Engineer: The target is a dihydrodipicolinate synthase family protein from unclassified Mesorhizobium.
Target sequence: MIYNNPIAYGVDVTPAILRTLEDVEQIICIKEESGDIRRVTDLYNEFGDRFAVFCGVDDLILESLALGVTGWVSGMTNAWPEECVRIFELGQTGKFAEALQLYRIMTPAFHLDTSVKLVQYIKLAEHLVYGAPEWTRAPRLPLAGEERERVVSVINNTIASLSKRNSEAA
Starting binder, a minibinder: SAREARLRKLRFFISYTEAAIARYEADPNLSPRRKVALQVYRQQLPDFQRAYELVRDNGDVEGGEVVLHEEGGVRQYMFFS
The structures and outcomes discussed here are all computed by a structural model; they are plausible, but no experiment has confirmed them. The first step makes F13M/Y77F/Q43E on the starting design. F13 is on helix 1, Q43 on helix 2 and Y77 on strand 1. What happens?

Analyst: Predicted binding is improved, so all three mutations are carried forward. M13 still rests on the target's T77 and P81, as F13 did. F77 keeps its backbone pairing with S74 and its contact with T77. Tyrosine's hydroxyl had no recorded bond to the target, so losing it probably costs little. Residue 43 has no steady target contact either way, and the contacts don't show which mutation helps.

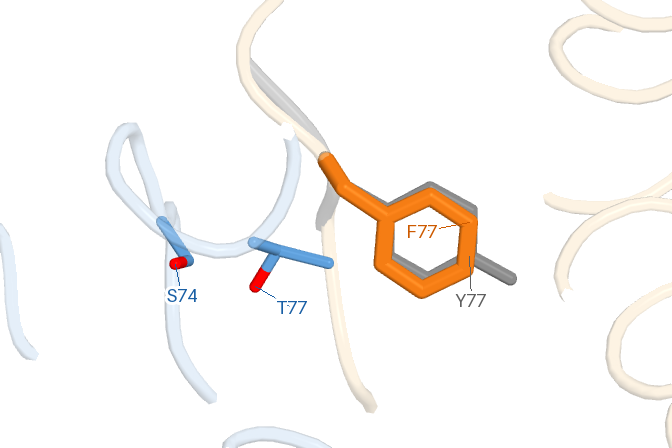
Close-up of Y77F, with the old side chain in gray, the new one in orange and the target's S74 and T77 in blue. Throughout, dashed lines are the polar contacts of just the one model drawn; the text follows the consensus of the predictions, so the two can differ.

Engineer: Next is H69W/G73H/F79I. The first two are in loops, and F79 is on strand 1.

Analyst: This one is inferior by the score, and the best design so far stands. F79 lies against the target's W72, S74, T77, C84, V85 and F88. I79 keeps the backbone pairing with W72 but touches only W72, V85 and F88, perhaps because isoleucine is smaller and lacks the ring. W69 gains a contact with E126, while H73 reaches nothing steadily.

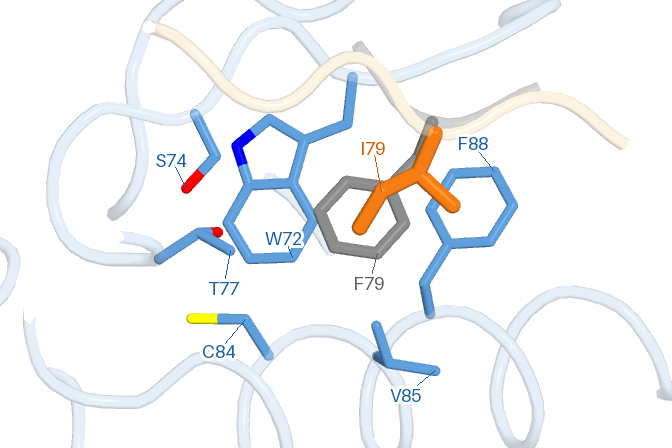
Close-up of F79I with the target's W72, S74, T77, C84, V85 and F88.

Engineer: And K9I/S81R, on helix 1 and in the C-terminal loop?

Analyst: It is predicted to bind far worse, and is dropped. I9 still touches the target's P81 and Y130, as K9 did. S81's side chain hydrogen-bonds to the backbone of V69 and T70; R81's bonds to that of L65 and V69 instead, and the backbone pairing with T70 survives. Arginine may simply be too bulky where serine fits, but the two mutations can't be separated.

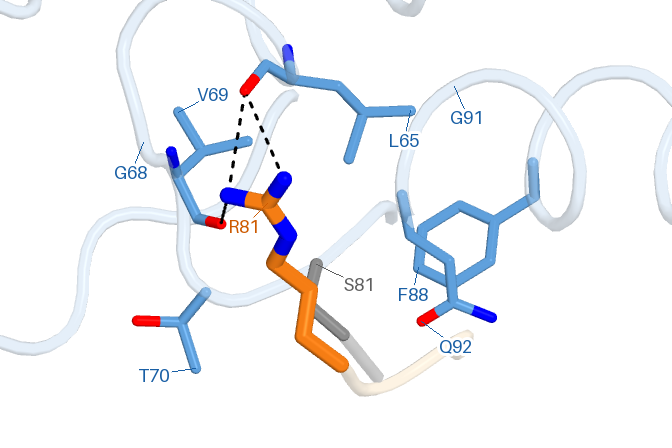
Close-up of S81R with the target's L65, G68, V69, T70, F88, G91 and Q92.

Engineer: The next step returns to strand 1 with F79Y, joined by F12M on helix 1 and E62L on helix 3.

Analyst: Predicted binding is greatly reduced, so none of these is kept. Y79 holds every contact F79 had and adds a hydrogen bond to the target's T77. M12 likewise keeps P81, E82 and V85, but L62 loses E62's contact with W135. One possible reason is that tyrosine's polar hydroxyl suits the nonpolar surroundings of C84, V85 and F88 poorly; the contacts alone don't explain so large a drop.

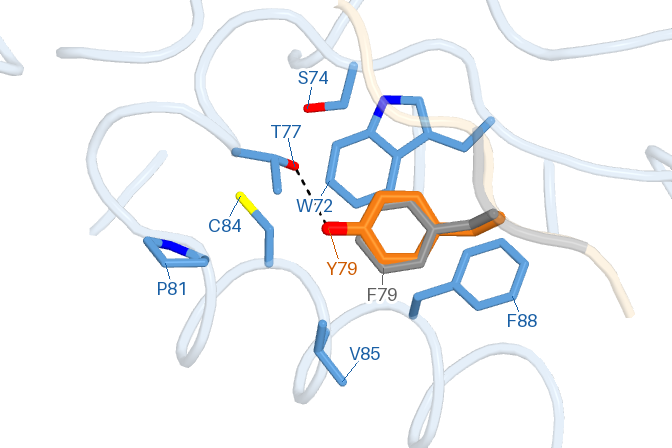
Close-up of F79Y with the target's W72, S74, T77, P81, C84, V85 and F88.

Engineer: What about F79E with K35Q, which is on helix 2?

Analyst: It is inferior by the score, and the best design so far is unchanged. E79 loses all of F79's steady contacts, including the backbone pairing with W72, and the whole binder shifts on the target. Residue 35 has no steady target contact before or after, which points towards position 79. A negative charge is probably a poor match for W72, V85 and F88.

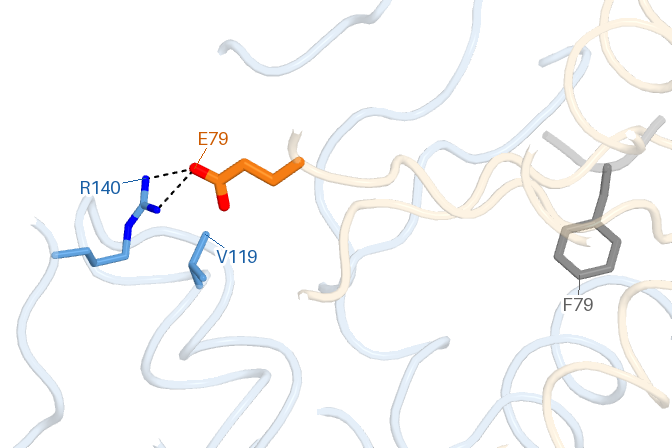
Close-up of F79E, with the old binder laid onto the new pose and the target's V119 and R140 drawn.

Engineer: Now A2L/Y16Q/Q39R: the first two on helix 1, the third on helix 2.

Analyst: This step is predicted to bind far worse and is not kept. L2 still meets the target's G131. Y16 rests on V85, whereas Q16 has only faint contact with V85 and E89; glutamine is polar and lacks the ring, which may weaken that contact. R39 only grazes Y3. The binder's Q76 also loses its hydrogen bond to K31, so blame can't be assigned to one mutation.

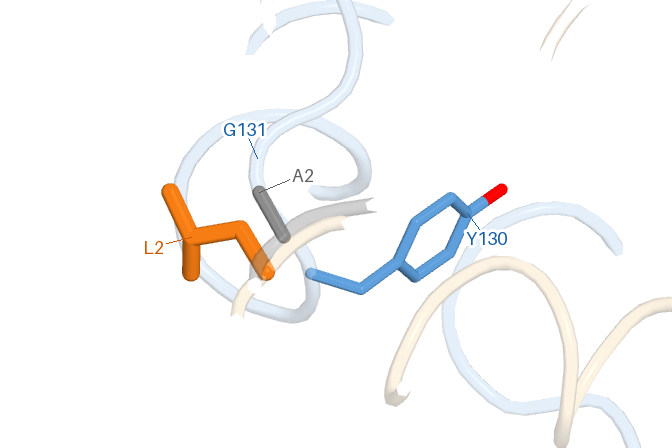
Close-up of A2L with the target's Y130 and G131.

Engineer: Does V74F/G73S/M78W do anything? Two are in the loop before strand 1, and M78 is on the strand.

Analyst: Predicted binding is essentially unchanged, so the best design so far stays. V74 touches the target's V119; the larger F74 reaches G75, L118, V119 and I122. W78 keeps M78's contacts with F54 and V73, and S73 makes only slight contacts. The extra contact apparently brings no net gain, and the contacts don't say why.

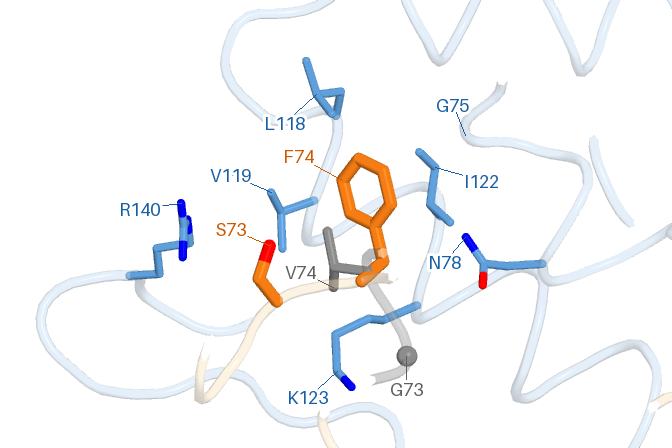
Close-up of V74F and G73S with the target's G75, N78, L118, V119, I122, K123 and R140.

Engineer: Then F79D, together with A2L again.

Analyst: Predicted binding is greatly reduced, and both mutations are dropped. D79 gives up F79's contacts around W72 and V85, leaving a hydrogen bond from its backbone to the target's Q92, and the pose shifts. L2 gains contacts with Y130 and A132 beside G131. Aspartate is short and charged, so it likely can't replace a large nonpolar ring.

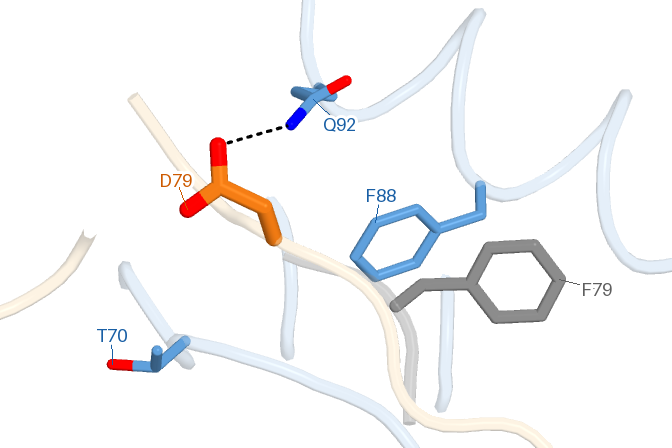
Close-up of F79D, with the old binder laid onto the new pose and the target's T70, F88 and Q92 drawn.

Engineer: How does F79L/F80S fare, with both mutations on strand 1?

Analyst: It is predicted to bind worse, so the best design so far remains. The pose shifts again: L79 leaves F79's site and touches the target's F54 and T70. F80 had rested on F54; S80 instead pairs with T70 through the backbone. Leucine's smaller, non-aromatic side chain may hold the site less well, though F80S could contribute.

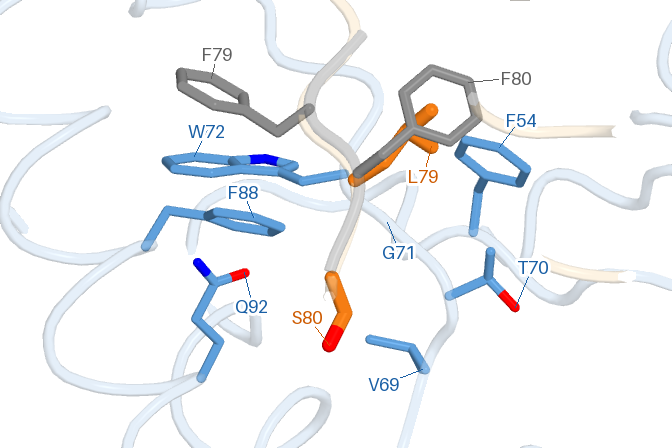
Close-up of F79L and F80S with the target's F54, V69, T70, G71, W72, F88 and Q92.

Engineer: The next step is K9H/Q76E, on helix 1 and in the loop before strand 1.

Analyst: It is superior by the score, and both mutations are carried forward. H9 keeps K9's contacts with the target's P81 and Y130. Q76 hydrogen-bonds to K31; E76 forms a salt bridge with it and still touches V73 and S74. That opposite charge plausibly helps, despite D113 being a nearby like charge, but K9H may share the credit.

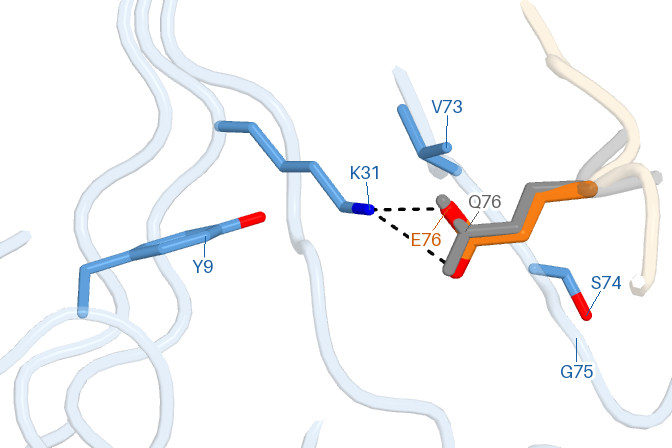
Close-up of Q76E with the target's Y9, K31, V73, S74 and G75.

Engineer: From there, A5V/E76A/F80Y. Position 5 is on helix 1.

Analyst: Predicted binding falls far below the best design so far, which is retained. A76 loses the salt bridge with the target's K31 and only brushes V73 and S74, a likely cost since alanine is small and uncharged. V5 still touches Y130, and Y80 still touches F54. The step doesn't isolate any of the three.

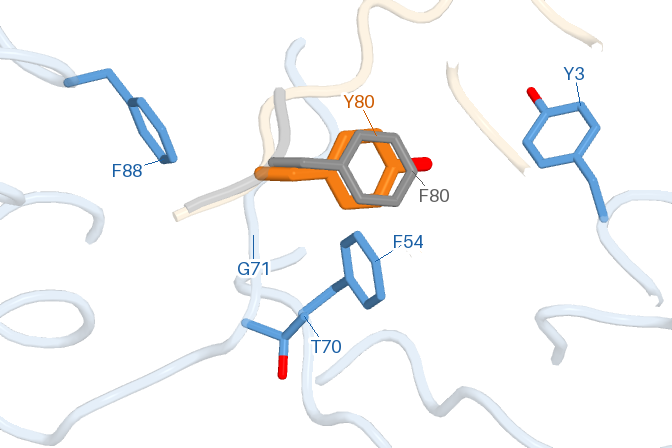
Close-up of F80Y with the target's Y3, F54, T70, G71 and F88.

Engineer: What does A5E/G64A/E70D do? G64 is on helix 3 and E70 in the loop after it.

Analyst: Predicted binding is improved, and all three join the best design so far. Oddly, E5 has less contact with the target's Y130 than A5 had, and positions 64 and 70 have no steady target contact before or after. Elsewhere, the binder's unchanged E65 gains a salt bridge with K123, where opposite charges may help. The contacts don't tie that gain to any one mutation.

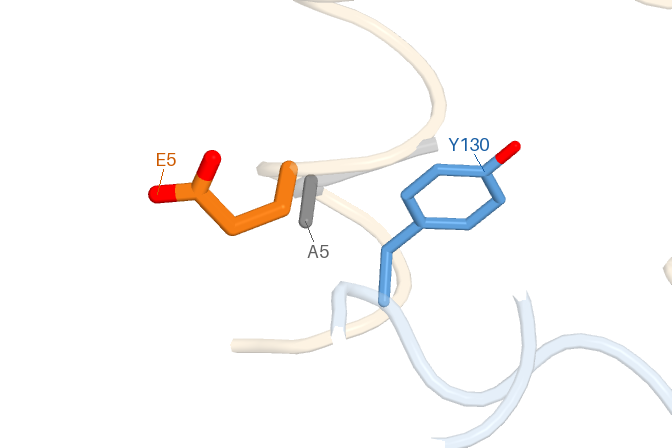
Close-up of A5E with the target's Y130.

Engineer: Now H9F/H69M, on helix 1 and in the loop after helix 3.

Analyst: This is inferior by the score, and neither is kept. F9 retains the target's P81 and Y130 and adds N78. H69 touches N78 and hydrogen-bonds to E126; M69 moves to W135 and R137. Methionine can't readily replace that hydrogen bond, a possible reason for the loss. The binder's E71 also loses its salt bridge with R137.

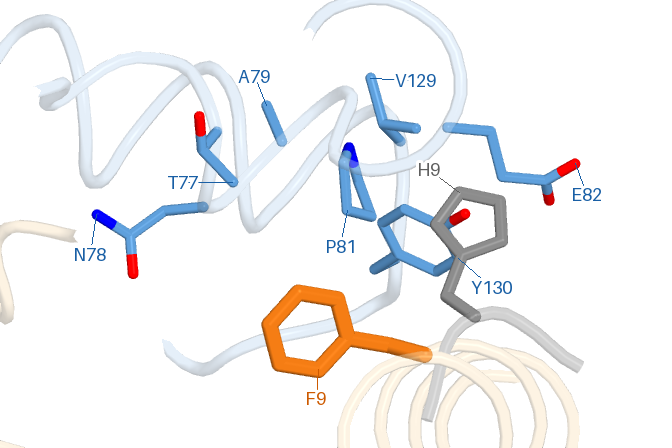
Close-up of H9F with the target's T77, N78, A79, P81, E82, V129 and Y130.

Engineer: H9F appears again, with R6V and Y16D, all on helix 1.

Analyst: It is predicted to bind far worse, so the best design so far stands. Before the change, R6 hydrogen-bonds to the target's Y130, H9 touches P81 and Y130, and Y16 rests on V85. The model settles on no reliable placement for the variant, so its new contacts can't be read. Losing R6's polar group and Y16's ring may both matter.

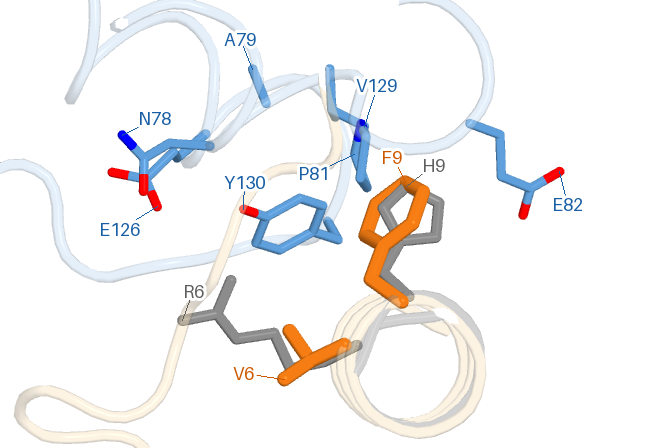
Close-up of H9F and R6V, with the variant laid onto the earlier design's pose and the target's N78, A79, P81, E82, E126, V129 and Y130 drawn.

Engineer: And E5Q/R8F/E71Q? The first two are on helix 1, the last in a loop.

Analyst: Predicted binding is about the same, so these are not carried forward. Q5 makes firmer contact with the target's Y130 than E5 does. R8 forms a salt bridge with E82, while F8 only rests against it; Q71 loses E71's salt bridge with R137. Gains and losses may offset each other, but the contacts can't confirm it.

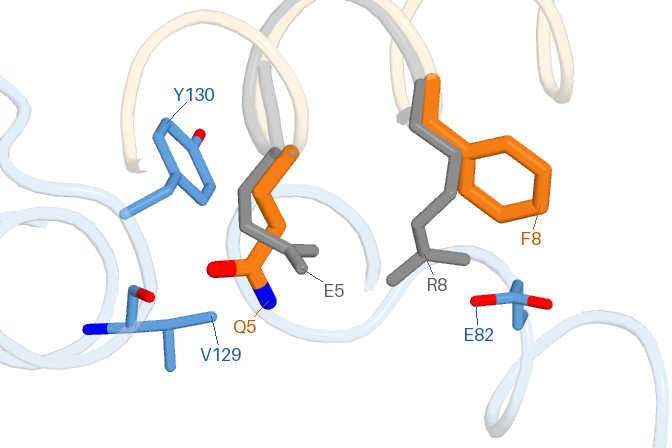
Close-up of E5Q and R8F with the target's E82, V129 and Y130.

Engineer: Which design is the overall best?

Analyst: The one carrying F13M/Q43E/Y77F, K9H/Q76E and A5E/G64A/E70D. It is predicted to bind far better than the starting design.
Final binder: SAREERLRHLRFMISYTEAAIARYEADPNLSPRRKVALQVYREQLPDFQRAYELVRDNGDVEGAEVVLHDEGGVREFMFFS

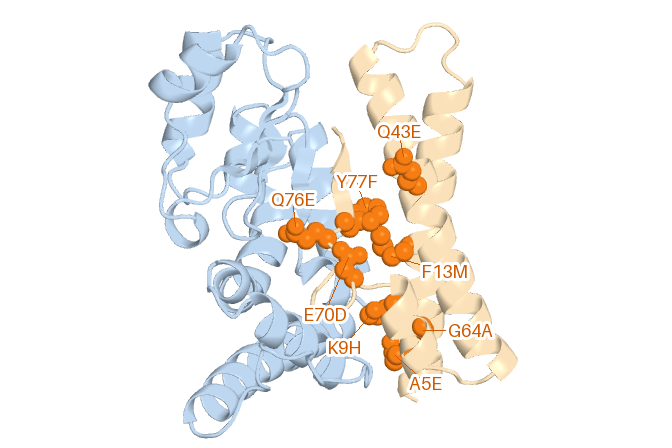
The whole final complex, with the target in pale blue, the binder in pale orange and the side chains that differ from the start as orange spheres.

Engineer: So what does this target want from a binder?

Analyst: The predictions favor phenylalanine at binder position 79, against the target's W72, T77, C84, V85 and F88. Isoleucine, leucine, tyrosine, glutamate and aspartate all appear in steps that fall, though never alone. Avoid charge there, and don't assume that keeping the contacts is enough.

At position 76, they favor a negative side chain facing K31; alanine loses that salt bridge. Position 9, beside P81 and Y130, accepts lysine or histidine, while isoleucine and phenylalanine appear only in losing steps. Tyrosine at 16, against V85, looks worth keeping over glutamine or aspartate, and serine at 81 over arginine. These lessons stay tentative because mutations came together.

Phenylalanine at 77 and methionine at 13 fit the surface near T77. Position 74 seems to tolerate valine or phenylalanine near V119, so added bulk there isn't a reliable route to stronger predicted binding.